Engineer: The site on this serine kinase from Alphaproteobacteria mixes greasy methionine, isoleucine and alanine side chains with charged lysines, arginines and glutamates. How does a 92-residue minibinder cover the first kind while accommodating the second?

The target sequence is: MSHPDDTAPADGELRRTATITNQRGLHARASAKFVKLVATFDAEISVRRGESVVSGESIMGLMMLAAGPGTTVELRAMGVQADAAMAALLDLINRKFDEE

The starting binder is: QRRRYFFRLPLSDVRNEAAMRQRLEDNDGRLADFGRDGFDGFLAVLREIYERHVDRMAEAKSDEEAEEILRRLQREMQEAGVELIDEEEAAQ

Backbone model:
């Protein structure tokens, strides 16, 4: 009955945590790769670190999270392609944004 | 003499057509420095500038190069009549 994760359930919104492991974290190049990938999906993406939530479409927003290596972020996805977008973004993060 | 006609936008809005439309309507929708192409032409120019630079940032060889490309993106947007601002500034 009780779900600690259900404090704000929204139909079709996916939430997954991910750990940033690339050496530079969510700096300019990685943030650009993130935003470019988001742009290929019909989905609304946001990223949370702590109490900050930023649009997954904002390079400057992503950089301002200052998510360095070892940092955990929460990805949020909603829309007709939310599942595909989430999978792709998690894969990009797990590949360390194709950098060290 | 060229006129600077500034719309103050967060970078995330450049890709979001509904947000861009709302911001331009809130700013009277005047596009004097872009001639007679109107809103759709203005949006197409901004999107082309944004997407081209984001592609180059993602392919940059270093974070320093990607930051330089971001500064160039901001400069080209300003020349198109847009000042890019962060999300916090946009909320004020």
């Amino acid at each position: 009955m009780s779900h600690p994760d259900d404090t704000a359930p929204a139909d079709g919104e996916l939430r997954r945590t991910a750990t940033i492991t690339n050496q530079r974290g969510l700096h300019a190049r990685a943030s650009a790769k993130f935003v470019k990938l988001v742009a290929t999906f019909d989905a609304e993406i946001s990223v949370r670190r702590g109490e900050s939530v930023v649009s997954g479409e904002s390079i400057m927003g992503l950089m301002m999270l200052a998510a360095g290596p070892g940092t955990t972020v929460e990805l949020r996805a909603m829309g007709v392609q939310a599942d595909a977008a989430m999978a792709a973004l998690l894969d990009l993060i797990n590949r360390k944004f194709d950098e060290e | 003499q060229r006129r600077r006609y500034f719309f103050r936008l967060p970078l995330s809005d450049v890709r979001n057509e509904a947000a861009m439309r709302q911001r331009l309507e809130d700013n009277d929708g005047r596009l004097a420095d872009f001639g007679r192409d109107g809103f759709d032409g203005f949006l197409a120019v901004l999107r082309e500038i944004y997407e081209r630079h984001v592609d180059r940032m993602a392919e940059a060889k270093s974070d320093e190069e990607a930051e330089e490309i971001l500064r160039r993106l901001q400069r080209e947007m300003q020349e198109a009549g847009v000042e890019l601002i962060d999300e916090e500034e946009a909320a004020q």

Analyst: We can compare swaps round by round, each made on the incumbent, the best design so far. Every structure and outcome here is a computed prediction, not a measurement.

Engineer: Does D55N/D63W in the binder leave binding unchanged?

Analyst: No, predicted binding goes down, so the starting design stays. Binder D55 in helix 2 forms a salt bridge with target K36, while D63 in helix 3 lies against target R24 and H27 and hydrogen-bonds to the R29 backbone. The variant has no reliable placement. Removing two acids beside basic residues is a plausible cause.

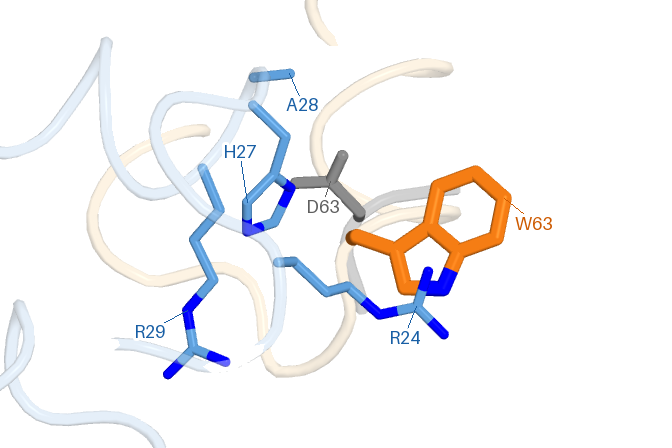
D63W near target R24, H27, A28 and R29, with the old side chain gray, the new one orange and target residues blue. Throughout, dashed lines are the polar contacts of just the one model drawn; some don't hold up in repeat predictions, and the text doesn't count them.

Engineer: What is the expected effect of A58W/D86F?

Analyst: It is expected to diminish binding sharply. Binder A58 in helix 2 sits against target A32 and K33, whereas the loop residue D86 has no consistent partner. Tryptophan may be too bulky there, but the new pose is uncertain and neither swap is isolated.

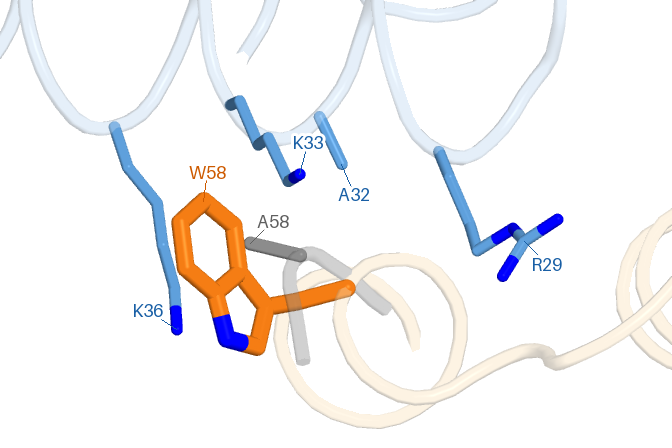
A58W beside target R29, A32, K33 and K36.

Engineer: Does V54R/D63S give better affinity than the incumbent has?

Analyst: No, far poorer predicted affinity. Binder V54 in helix 2 rests on target K36 and I59, so arginine would bring positive charge near a lysine, while serine removes the acid at 63. Either could hurt, though the variant's contacts can't be trusted.

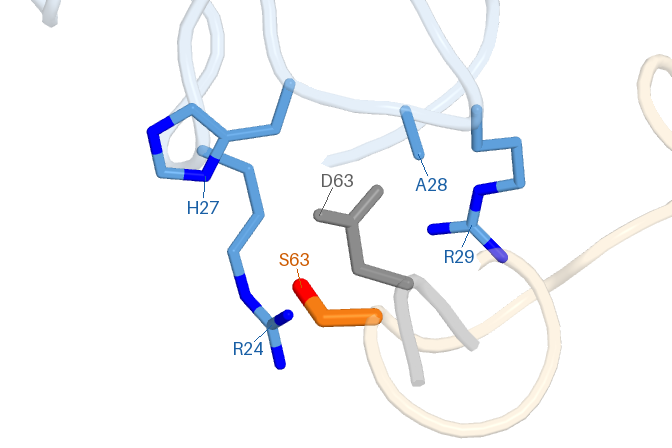
D63S, overlaid on the earlier design's pose, with target R24, H27, A28 and R29.

Engineer: In the model, does E67Y tighten or loosen the complex?

Analyst: It loosens the modelled complex. Binder E67 in helix 3 only grazes target A28, and the tyrosine variant has no dependable pose. That faint contact doesn't explain the loss.

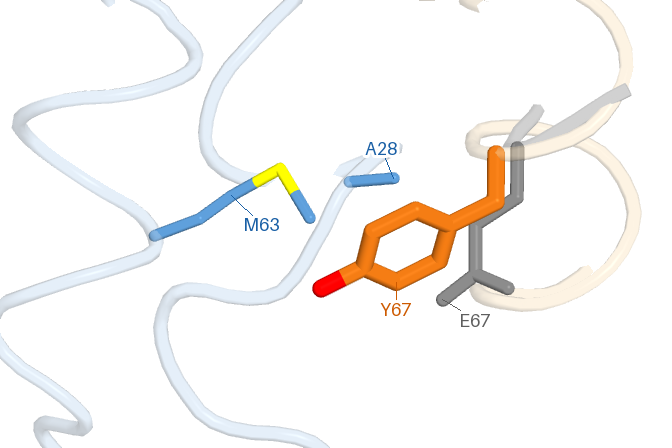
E67Y, overlaid on the earlier design's pose, with target A28 and M63.

Engineer: What's the binding verdict on A66M?

Analyst: Unfavorable: much weaker predicted binding. Binder A66 in helix 3 nestles against target A28 and R29, and with methionine the docking becomes uncertain. I infer that the helix approaches too closely to leave room for a long side chain.

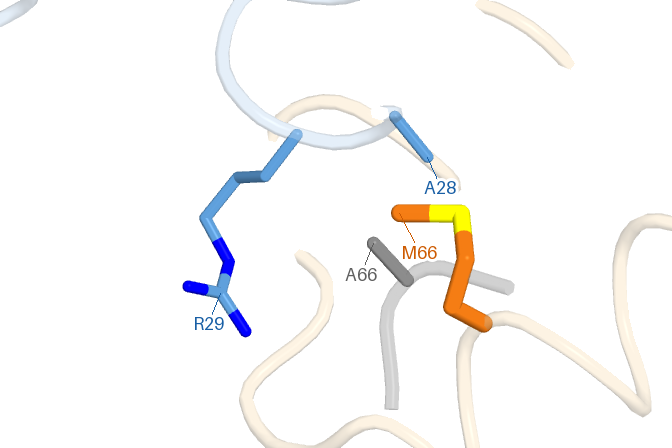
A66M beside target A28 and R29.

Engineer: Would D55E/D63A tighten or loosen the grip on the target?

Analyst: Loosen it, by prediction. Glutamate keeps the charge that pairs with target K36 but adds a carbon, and alanine cannot make the side-chain hydrogen bond to the target's R29 backbone. With two swaps and no clear pose, the blame can't be divided.

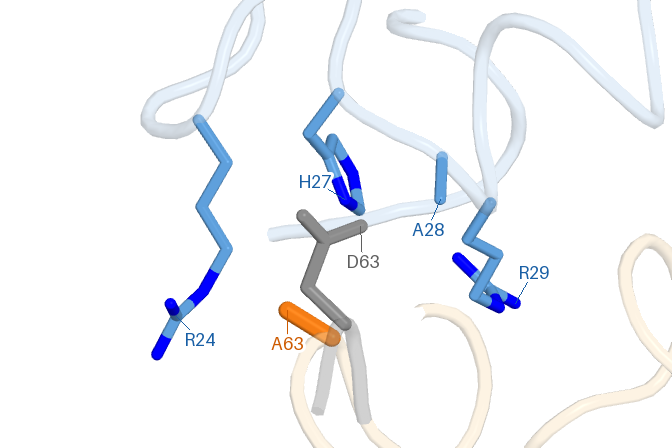
D63A near target R24, H27, A28 and R29.

Engineer: Is binding the same after R15K/M57I?

Analyst: No, computed binding falls. The binder's loop residue R15 touches target A39 and forms a salt bridge with target E57. Binder M57 in helix 2 fits among target A28, A32 and I59. Lysine's shorter reach or isoleucine's branching might spoil those fits, but the new arrangement is unresolved.

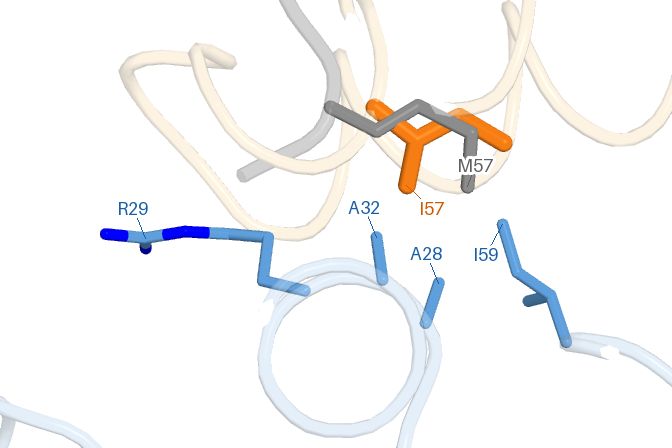
M57I among target A28, R29, A32 and I59.

Engineer: Briefly, what should L11M do to binding?

Analyst: It is expected to enhance binding, and it becomes the incumbent. In this binder loop, leucine covers target I59 and M60, and methionine reaches S58 too. Binder L70 also gains contact with target M63, and binder D86 with target M64, although R15 stops resting on target E57. The flexible side chain may let the binder settle better over this hydrophobic patch.

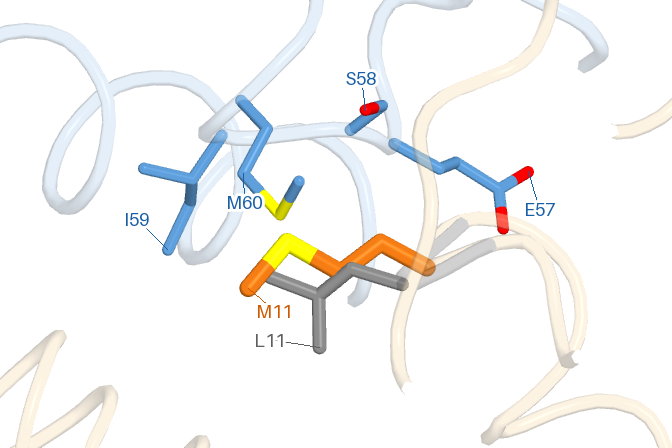
L11M beside target E57, S58, I59 and M60.

Engineer: Does R15Q/D63S improve on the new incumbent's affinity?

Analyst: No, predicted affinity is far poorer. In the incumbent, binder R15 lies on target A39, and D63 hydrogen-bonds to target H27 and the A28 backbone. Both swaps shorten a side chain and remove its charge, and the variant can't be placed with confidence.

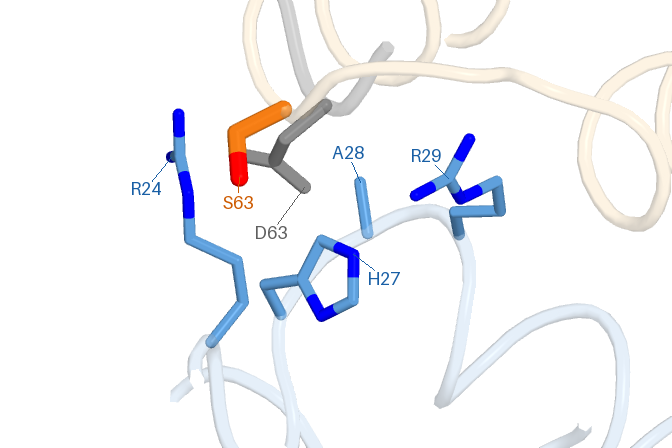
D63S, overlaid on the earlier design's pose, near target R24, H27, A28 and R29.

Engineer: Does R15Q alone tighten or loosen the modelled complex?

Analyst: It loosens it in the model. Glutamine only brushes target A39 and E57, and binder L70 loses target M63, so arginine's reach seems useful. The loss is smaller than in the previous round, suggesting that D63S does additional harm there.

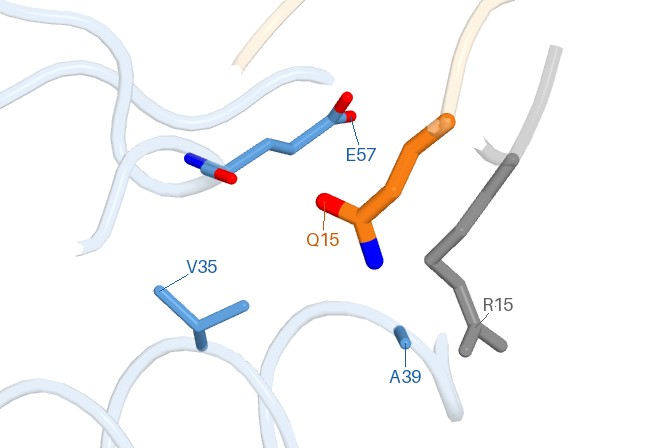
R15Q near target V35, A39 and E57.

Engineer: What's the verdict on E67L/L70F?

Analyst: Indifferent: no real predicted change, so the incumbent stays. In binder helix 3, L67 makes fuller contact with target M63 than glutamate does, and F70 adds target I59 and M60 to its M63 contact. Binder D86 loses target M64, however, which may offset the extra hydrophobic packing.

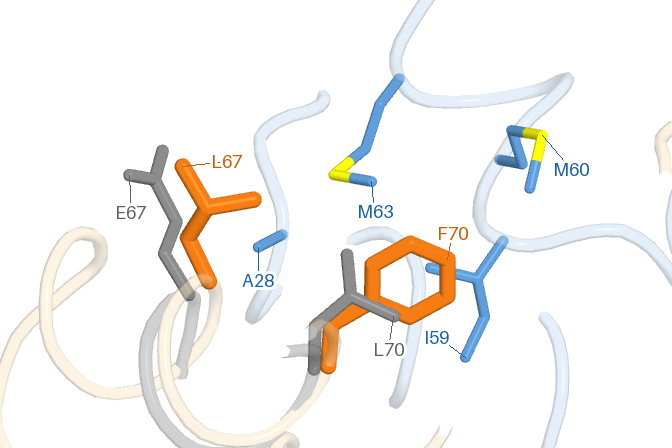
L70F and E67L with target A28, I59, M60 and M63.

Engineer: Would L84M/D86Q tighten or loosen the grip?

Analyst: Loosen it, the prediction says. Binder position 84 in strand 2 skims target M60 either way. Q86 keeps target M60 but gives up M64, while binder A60 gains contact with target R29. Reduced coverage of the methionine patch may contribute.

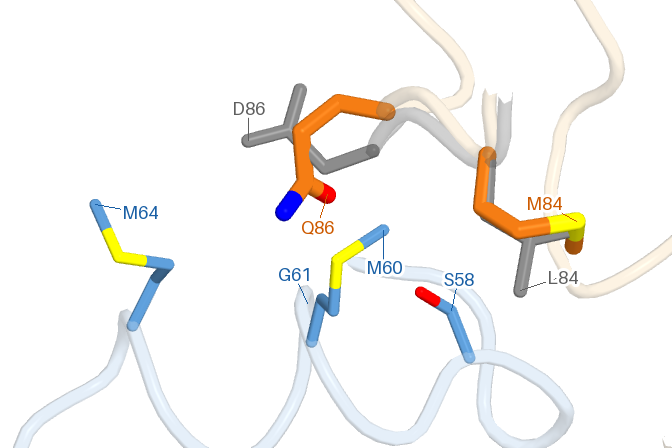
D86Q and L84M with target S58, M60, G61 and M64.

Engineer: Does S12A/A58V leave binding unchanged?

Analyst: No, predicted binding goes up, and both swaps join L11M in the incumbent. In the binder loop, A12 settles against target E57, which serine only grazes. V58 keeps target A32 and K33 and adds K36, although binder V54 loses target I59. Valine may suit the hydrocarbon stems of those lysines, but either swap could supply the gain.

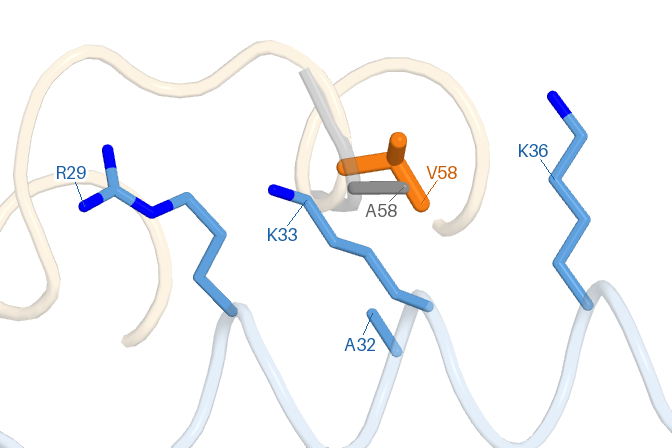
A58V beside target R29, A32, K33 and K36.

Engineer: What effect is expected from F42L?

Analyst: Essentially none on predicted binding, and it isn't kept. Neither side chain at this helix 2 position engages the target consistently. Binder V54 regains target I59, with no evident benefit.

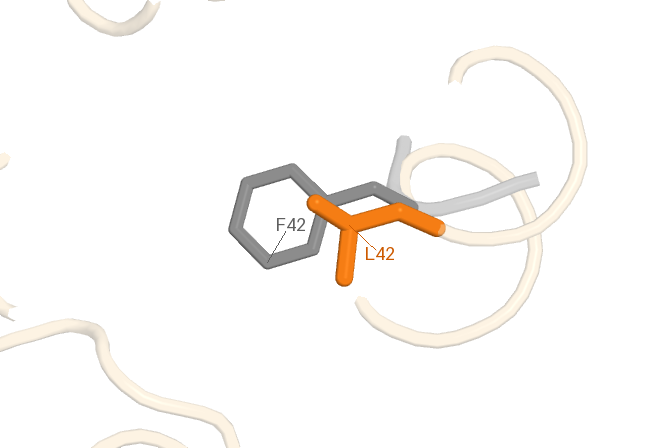
F42L, with no target residue close enough to be drawn.

Engineer: Does E67I/L84I give better affinity than the incumbent has?

Analyst: No, poorer computed affinity. In this incumbent, binder E67 hydrogen-bonds to target H27, whereas isoleucine merely brushes A28. Position 84 stays marginal. Binder E64 loses its salt bridge to target R24 and A12 loses target E57, though A60 gains target R29. The lost polar links may explain the decline.

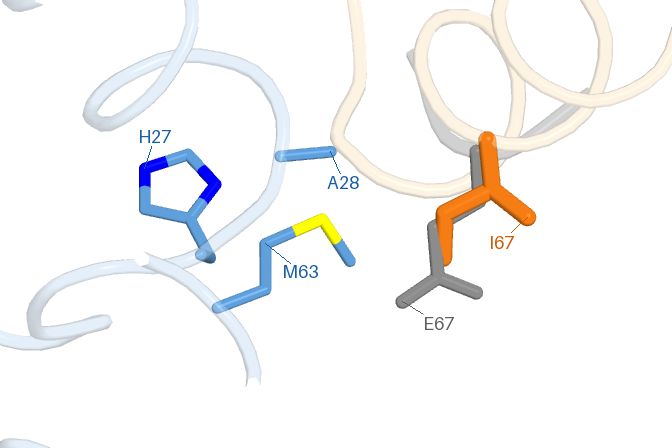
E67I near target H27, A28 and M63.

Engineer: In the model, does A12K/E64D tighten or loosen the complex?

Analyst: Neither; the modelled binding is about the same, so the incumbent stands. Binder K12 touches target S55 as well as E57, but the shorter D64 in helix 3 loses the salt bridge to target R24. The effects may cancel, or both may be small.

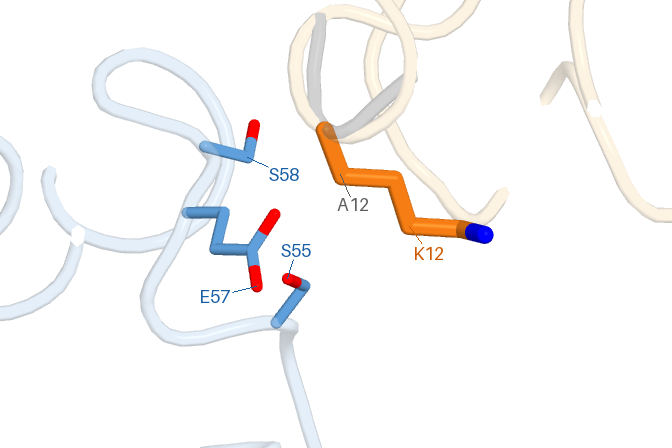
A12K beside target S55, E57 and S58.

Engineer: And the binding verdict on D63A/E87Y?

Analyst: Unfavorable: weaker predicted binding. Binder A63 still touches target R24 and H27, but loses the R24 salt bridge and the hydrogen bond to the R29 backbone. That probably outweighs any relief from repulsion by target E99. Still, E87Y in helix 4 also removes a faint contact with target S55, so the cause isn't isolated.

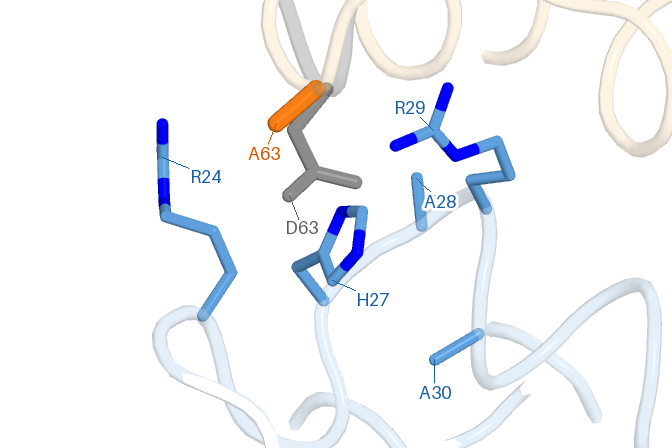
D63A with target R24, H27, A28, R29 and A30.

Engineer: Would F7L/D86T tighten or loosen the grip?

Analyst: Tighten it, by prediction, making this the incumbent. Binder T86 lies against target M60 and M64, which aspartate only skims in the preceding incumbent, and V54 regains target I59. Threonine's methyl group plausibly suits methionines better than a carboxylate does. Position 7 in strand 1 has no consistent target contact either way, but could help indirectly.

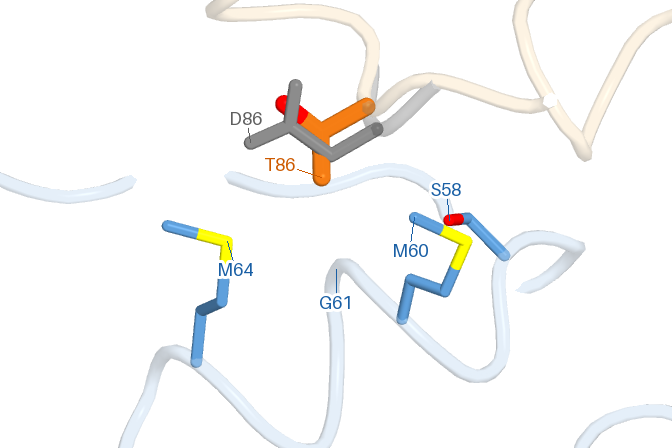
D86T near target S58, M60, G61 and M64.

Engineer: Which design is best overall?

Analyst: The one carrying F7L/L11M/S12A/A58V/D86T. It is predicted to bind far better than the start, with a confidently modelled interface.

Its sequence is: QRRRYFLRLPMADVRNEAAMRQRLEDNDGRLADFGRDGFDGFLAVLREIYERHVDRMVEAKSDEEAEEILRRLQREMQEAGVELITEEEAAQ

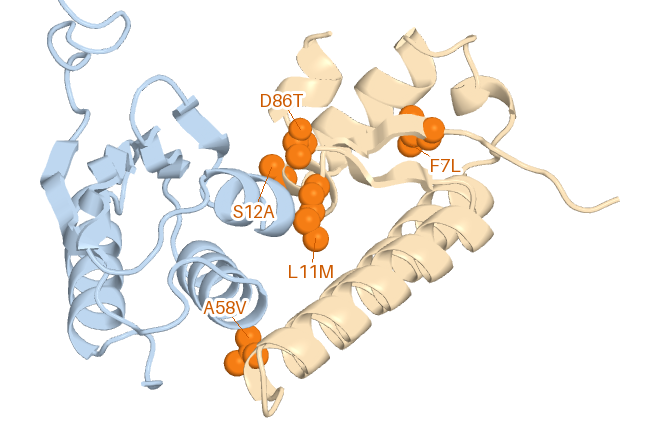
The whole final complex, with the target pale blue, the binder pale orange and side chains that differ from the start as orange spheres.

Engineer: So what does this target want from a binder?

Analyst: The predictions favor uncharged, mostly nonpolar cover over target I59, M60, M63 and M64, supplied by binder M11, V54, M57, L70 and T86. Methionine at 11 has the cleanest evidence, because it helps as a single swap. Along the target helix from A28 to K36, they favor compact side chains: alanine at binder 66 and valine at 58, the latter introduced together with alanine at 12.

Around that core, they favor acids facing the target's basic residues, with binder D55 at target K36, and D63 at target R24 and the R29 backbone. Binder R15 reaches target A39, and the backbone of binder A60 and K61 hydrogen-bonds to target R29.

They disfavor methionine at 66, glutamine at 15 and tyrosine at 67. Every variant that replaces D63 also fares worse, as do those with tryptophan at 58 or arginine at 54, though all of that evidence comes from paired swaps. Extra hydrophobic contact doesn't always pay, so the predictions favor modest additions that leave the close fits and polar anchors intact.